# Fitting a helical minibinder to a YdcH family protein

A protein rich in charged side chains and histidines is an awkward thing to bind. Its polar groups are already comfortable in water, so a binder has to replace the interactions it displaces while finding nonpolar surface to bury. That was the problem posed by this target, a YdcH family protein from an unclassified Sphingobium.

Target sequence: MTLDTRETLDDLFPHDHAVLHALKLHNAHFRTLAQRHHLLTRQIYRIETDIEPACDERLEDLKKERLAILDDMSTLIAQQRS

Starting binder, with two helices and 63 residues: SAEEVRALERLLDELDAAYRAVEEEYERARASGRGSEAELRRLSREQDELFRAMLRVLRRLAR

The predicted pose of the binder on its target:
């Protein structure tokens, strides 16, 4: 299995670097989302590389949560741009 | 080898601790209002570099 090479928020939102920095500086909710995204990405990596055992349902739940967090961050980014 | 695996696991722990330390430094500088935006950007980039390094170590451990 090939791991996703887009790992940081800057990688995931490559045209919004200034907005990302502003949100990280000024928006506590965004900072909470960003921290959670990092934790989930690390957890998913550990499971997919067999360093940490987990059932398929656990891995799927973590991936779903990460997508929901990305959606929330995307909304905040779009709001900041407007 | 087993020695290489142990070394990578130690490196992963060190990178994780460093990431958390930079995260705390960023939050302290941001919350105090004394950190410049340039300093905060530098800390954020350092955080990203540490995160990428942790993921590289994880990929090596999978092999």
């Amino acid at each position: 299995m090939t791991l996703d090479t887009r790992e940081t928020l800057d990688d995931l939102f490559p045209h919004d670097h200034a907005v990302l920095h502003a949100l990280k500086l000024h928006n506590a909710h965004f900072r909470t989302l960003a921290q959670r995204h990092h934790l989930l990405t690390r957890q998913i990596y550990r499971i997919e590389t067999d360093i940490e055992p987990a059932c398929d349902e656990r891995l799927e739940d973590l991936k779903k949560e990460r997508l929901a967090i990305l959606d929330d961050m995307s909304t905040l980014i779009a709001q900041q741009r407007s | 080898s087993a020695e290489e695996v142990r070394a990578l696991e130690r490196l992963l722990d060190e990178l994780d601790a460093a990431y958390r330390a930079v995260e705390e430094e960023y939050e302290r500088a941001r919350a105090s209002g004394r950190g410049s935006e340039a300093e905060l950007r530098r800390l954020s980039r350092e955080q990203d570099e540490l995160f990428r390094a942790m993921l590289r170590v994880l990929r090596r451990l999978a092999r």

Every gain, loss and unchanged result described here is a computational estimate, and the structures too were computed rather than measured. Each round made substitutions in the running best binder and was judged against it.

## Positions along both helices

Round 1 tried Tyr19Asn in the first helix. The starting design had no reliable placement on the target, so the tyrosine's partners were unknown. The substitution was predicted to weaken binding, and the variant offered no trustworthy contacts to explain why.

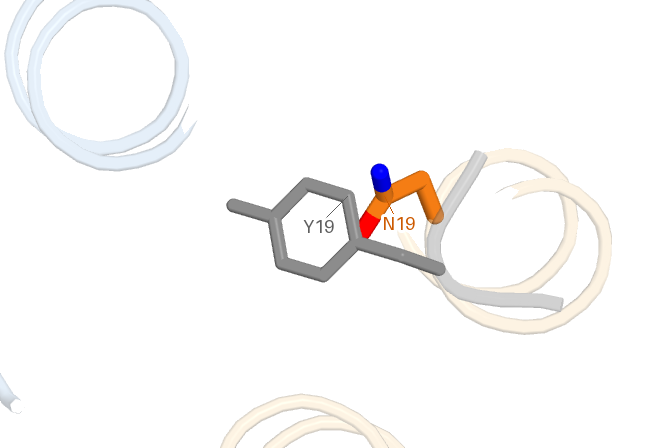
Tyr19Asn, with the old binder laid onto the new pose, the old side chain gray and the new one orange; target residues, blue in close-ups, are too distant to appear here. Dashes in these pictures mark polar contacts in a single prediction; the discussion ignores those that don't recur across predictions.

Round 2 changed both helices with Arg30Tyr/Phe51Met, again at positions with unknown partners. The result was a predicted loss. Placement remained uncertain, and neither substitution could be singled out.

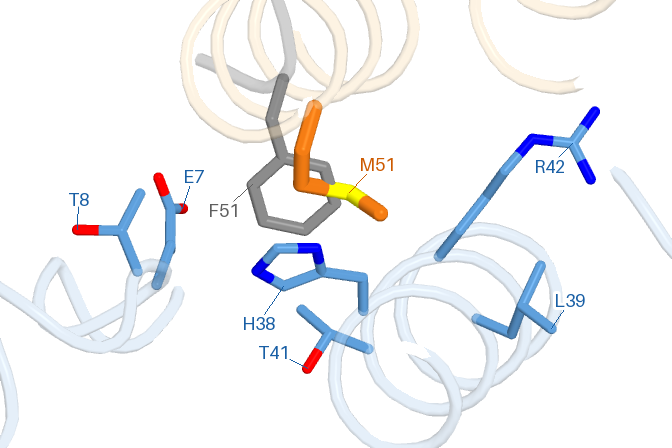
Phe51Met beside target Thr8, His38, Thr41 and Arg42.

In round 3, Arg41Asn/Leu61Ala shortened two side chains of the second helix, neither with established contacts. This variant was expected to be a weaker binder. It too lacked a dependable pose, and the starting design remained the running best.

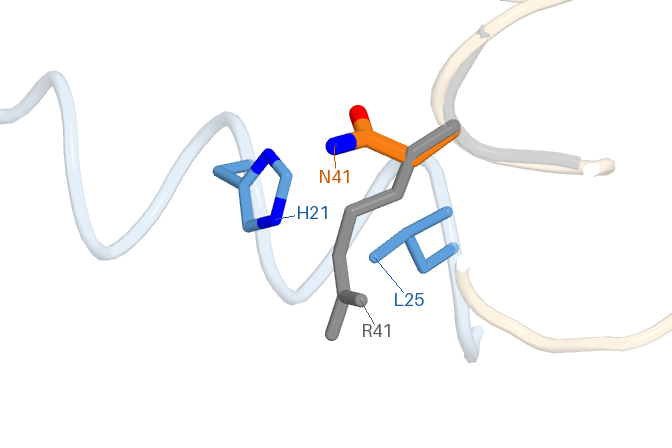
Arg41Asn near target His21 and Leu25, with the old binder laid onto the new pose.

Round 4 introduced Met54Glu, putting an acid in place of a methionine whose surroundings were unresolved. It brought a predicted gain and was carried forward. The binder now had a defined pose, with its Glu54 lying against target Arg42 in a salt bridge. That charge pairing, which methionine cannot offer, probably helped locate the helix.

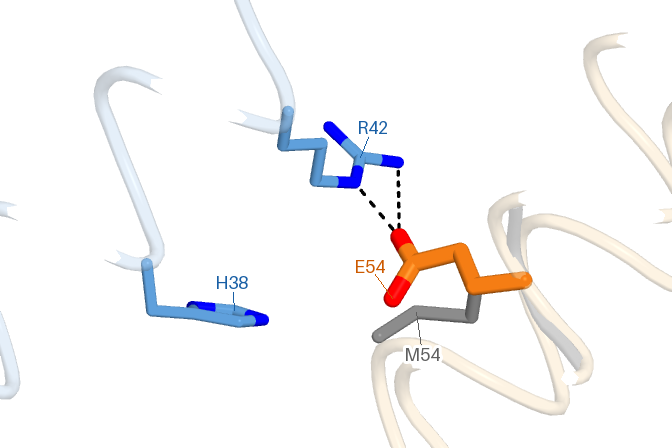
Met54Glu with target His38 and Arg42.

Round 5 made Glu37Lys, replacing a glutamate that hydrogen-bonded to target His21. The charge reversal was predicted to weaken binding, and the pose became uncertain again. Losing that bond, or bringing positive charge toward the histidine, may have been responsible.

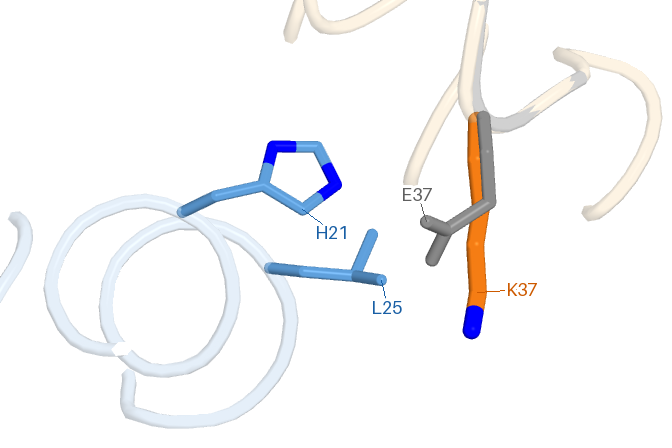
Glu37Lys near target His21 and Leu25, with the variant laid onto the earlier pose.

## Around target Asp10 and His21

Round 6 combined Asp48Trp/Leu55Ala. The binder's aspartate had sat close to the similarly charged target Asp10, while its leucine rested against target Glu7 and Tyr45. A large predicted loss followed, with no reliable pose. Removing the leucine's packing was a plausible cause, although the pair could not establish that.

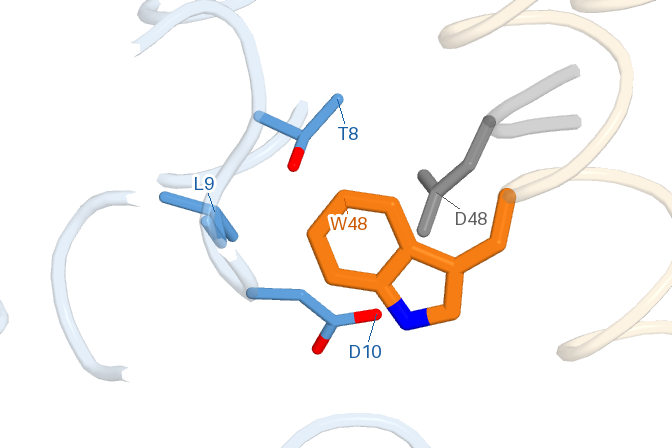
Asp48Trp beside target Thr8, Leu9 and Asp10.

Round 7 tried Asp16Glu/Asp48Trp. Binder Asp16 already formed a salt bridge with target Arg42, and binder Asp48 still faced target Asp10. The variant was expected to be a much stronger binder and became the running best.

Its Glu16 kept the bridge and added a hydrogen bond to target His38. Its Trp48 spread across target Asp10, Leu20 and His21, while its Arg52 gained a salt bridge to Asp10, though its Arg59 lost one to target Glu7. Exchanging charge repulsion for a broad ring probably helped, but the two substitutions shared the credit.

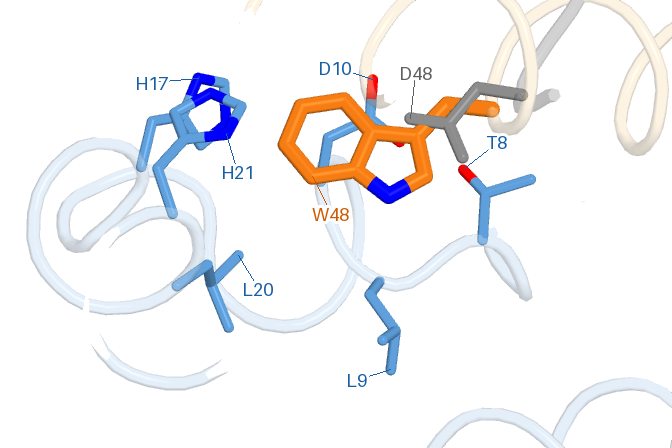
Asp48Trp among target Asp10, His17, Leu20 and His21.

Round 8 tested Arg41Glu, where the arginine leaned on target His21. This was predicted to weaken binding sharply. The glutamate still touched that histidine, but binder Trp48 lost contact with target Leu20 and His21. The cost may therefore have come indirectly, through the seating of the tryptophan in this particular design.

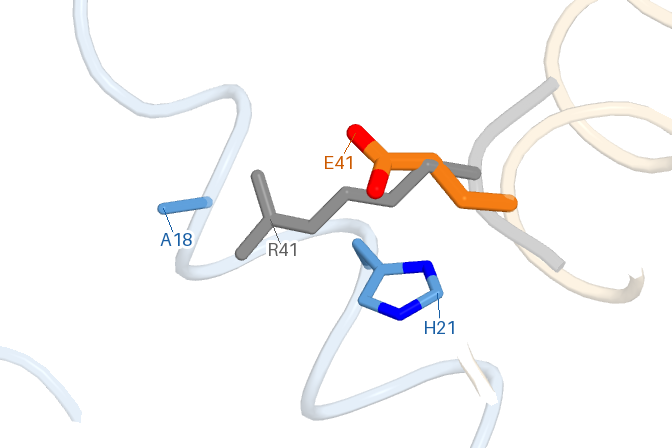
Arg41Glu with target Ala18 and His21.

In round 9, Glu27Asp/Trp48His altered a glutamate that only grazed target Arg31 and the tryptophan covering target Asp10, Leu20 and His21. The predicted loss was large. Binder Asp27 made no lasting contact, and binder His48 hydrogen-bonded to target Thr8 and Asp10 but no longer packed against Leu20 or His21. Binder Arg52 lost its own bonds to Thr8 and Asp10, suggesting that the smaller ring competed for polar partners while covering less surface.

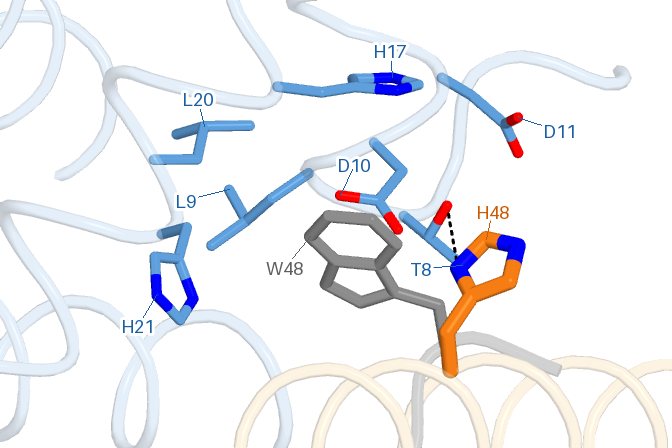
Trp48His with target Thr8, Asp10, Leu20 and His21.

## Aromatic side chains facing target His38 and Lys24

Round 10 removed two rings with Tyr19Leu/Phe51Leu. Both had touched target His38, and the phenylalanine also met target Thr8 and Thr41. The variant was expected to be a far weaker binder and could not be placed reliably. Leucines may have fitted the histidine less well than flat rings, though their separate effects were unknown.

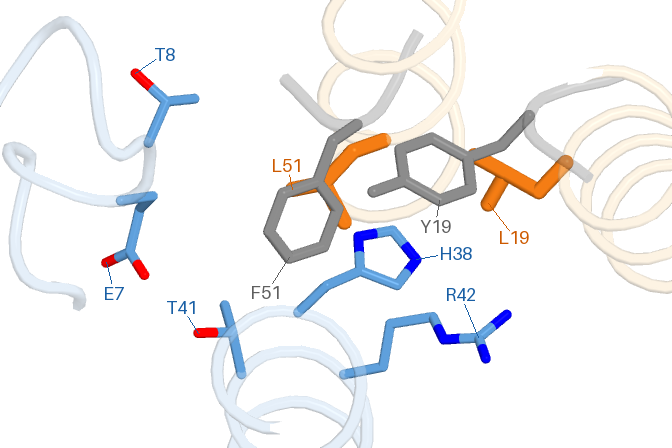
Tyr19Leu/Phe51Leu around target Thr8, His38 and Thr41.

Round 11 made Tyr26Ala, trimming a ring that lay against target Lys24. This alone produced a large predicted loss and left the pose unresolved. An aromatic face can cover the hydrocarbon stem of a lysine, and alanine was presumably too small to do so.

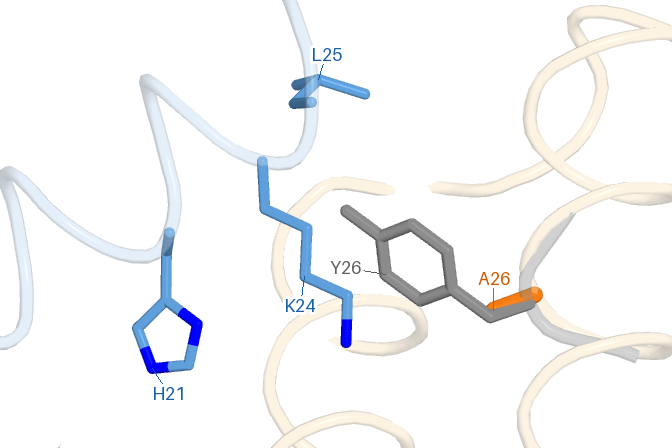
Tyr26Ala near target His21, Lys24 and Leu25, with the variant laid onto the earlier pose.

With Phe51Val, round 12 changed only the ring that met target Thr8, His38 and Thr41. It was predicted to weaken binding greatly. Valine retained contact with Thr8 and His38 but not Thr41, and binder Glu16 lost its hydrogen bond to His38. New packing elsewhere apparently could not compensate for a short side chain with no polar group to offer.

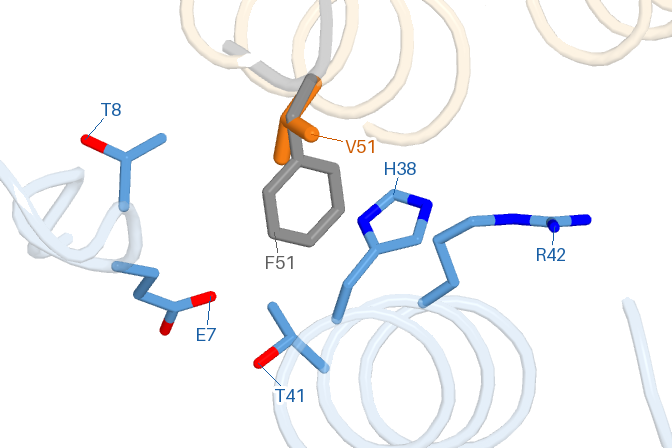
Phe51Val beside target Thr8, His38 and Thr41.

## Charges at the rim

Round 13 tried Arg45Glu, at an arginine that just brushed target His21. The substitution was predicted to strengthen binding and joined the running best. The glutamate settled against His21 and hydrogen-bonded to it, while binder Trp48 gained contact with target His17. An acid seemed the better partner for His21 here, even though binder Ser44 lost its hydrogen bond to target Lys24.

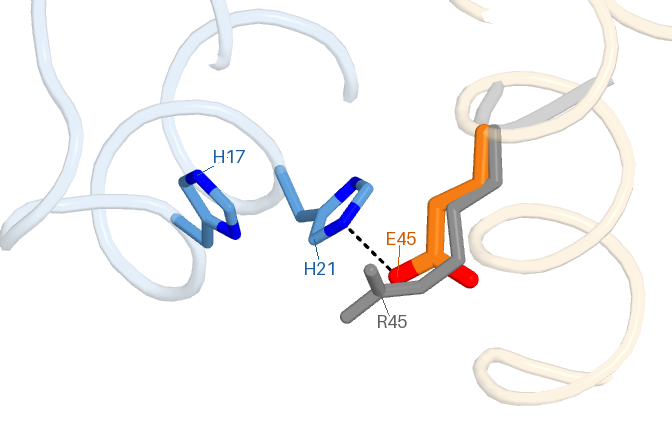
Arg45Glu with target His17 and His21.

Round 14 used Asp13Glu to lengthen an acid in marginal contact with target Arg42. Predicted binding was essentially unchanged, and the substitution was not kept. The glutamate found no steady partner, consistent with a position outside the working interface.

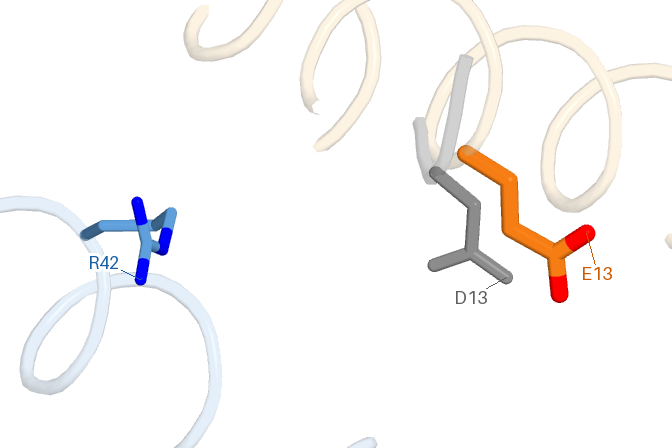
Asp13Glu near target Arg42.

## Along the binder's second helix

Round 15 introduced Leu58Tyr where the leucine touched target Tyr45 and Arg46. This gave a predicted gain and was retained. Tyrosine kept those partners, extended to target Thr49 and Ile51, and hydrogen-bonded to Arg46. Elsewhere, binder Ser44 regained its bond to target Lys24, while binder Ala62 lost contact with Thr49. A long ring with a polar tip appeared to suit this mixed surface.

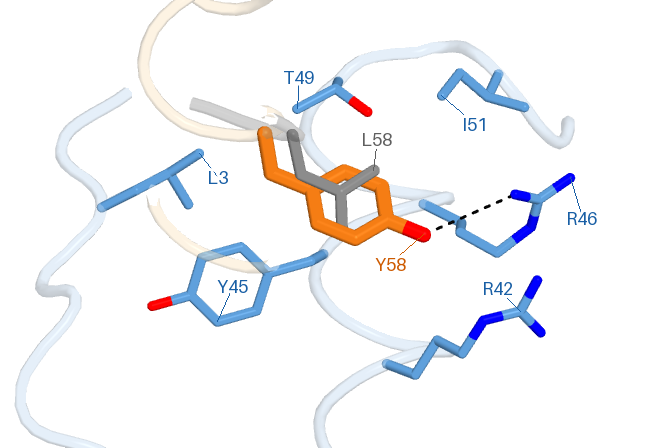
Leu58Tyr among target Tyr45, Arg46, Thr49 and Ile51.

Round 16 made Tyr58Ile, replacing the ring that spanned target Tyr45, Arg46, Thr49 and Ile51. The variant was expected to be a weaker binder. Isoleucine touched the same residues, and nearby packing increased, but the hydrogen bond to Arg46 vanished, as did that between binder Ser44 and target Lys24. Tyrosine's advantage thus probably involved hydrogen bonding as well as reach.

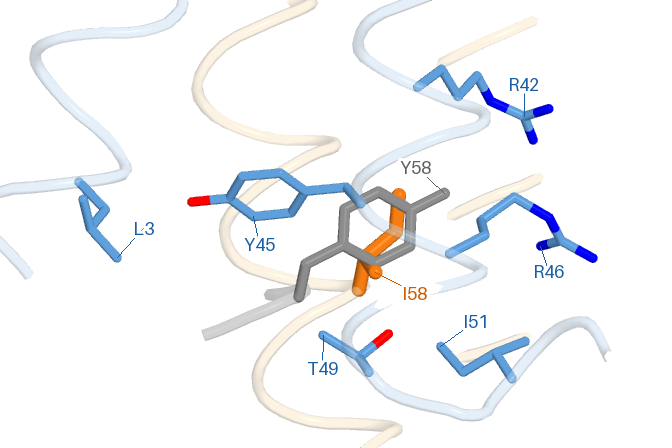
Tyr58Ile among target Tyr45, Arg46, Thr49 and Ile51.

Round 17 paired Arg41Glu/Phe51Gln. The arginine had contacted target His21, and the phenylalanine target Thr8, His38, Thr41 and Arg42. Binding was predicted to stay about level, so the running best stood.

Binder Glu41 still touched His21, and binder Gln51 packed against Thr8 and His38, with a hydrogen bond to the latter that may have offset the missing ring. Unlike in round 8, binder Trp48 held on to target Leu20 and His21, losing only His17. Either the accompanying glutamine or the substitutions adopted since then could explain why Arg41Glu was now tolerated.

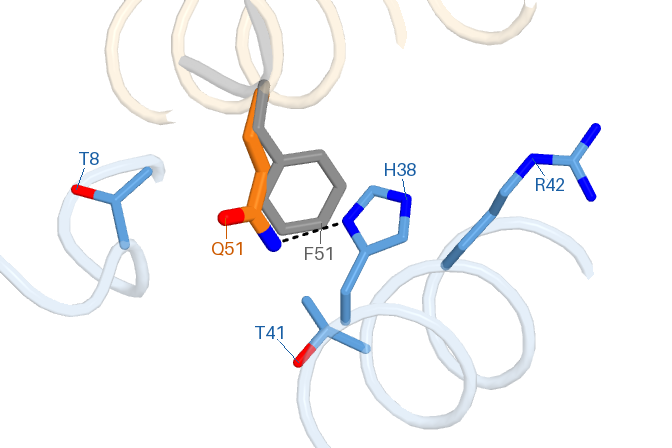
Phe51Gln with target Thr8, His38, Thr41 and Arg42.

Round 18 tested Trp48Asp, restoring the original residue where the ring covered target Asp10, His17, Leu20 and His21. The outcome was a large predicted loss. The aspartate touched target Thr8 and again sat close to the negative Asp10. Binder Glu45 lost its hold on target His21, and binder Arg52 its salt bridge to Asp10. This isolated change suggested that tryptophan supplied packing, avoided repulsion and supported its neighbours.

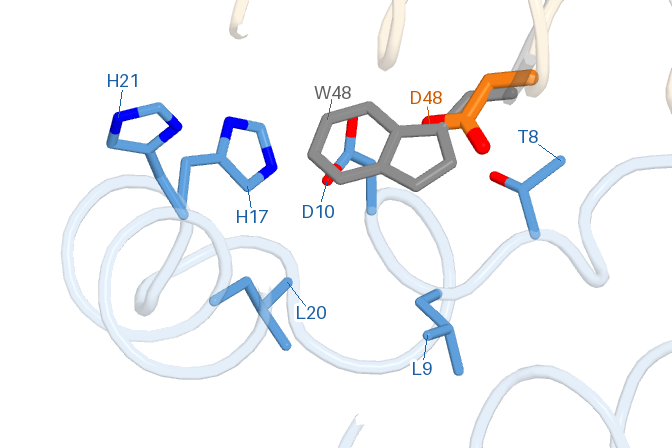
Trp48Asp with target Thr8, Asp10, His17, Leu20 and His21.

## The whole interface

The best design overall came from round 15 and carried Asp16Glu/Arg45Glu/Asp48Trp/Met54Glu/Leu58Tyr. It had a confidently modelled interface and was expected to be a much stronger binder than the start.

Final sequence: SAEEVRALERLLDELEAAYRAVEEEYERARASGRGSEAELRRLSEEQWELFRAELRVYRRLAR

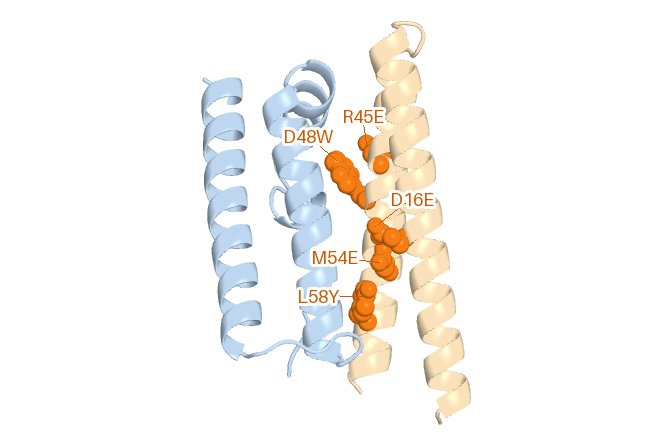
The final complex, with the target pale blue, the binder pale orange and side chains that differ from the start shown as orange spheres.

The predictions favored broad rings supported by well-placed acids. On the binder, that meant tryptophan at 48 over target Leu20 and the nearby histidines, tyrosine at 26 against target Lys24, and a hydrogen-bonding tyrosine at 58 beside target Arg46. Binder position 51 suited phenylalanine against target His38, with glutamine a possible alternative seen only in a paired change.

Glutamates were favored at binder position 54, facing target Arg42, and at 37 and 45, in the region of target His21. Binder Glu16, Tyr19 and Leu55 also looked worth keeping, although their individual roles were less clear. The predictions argued against an acid at binder position 48, lysine at 37, and trading the interface rings for smaller nonpolar side chains, even ones that still touched the same target residues.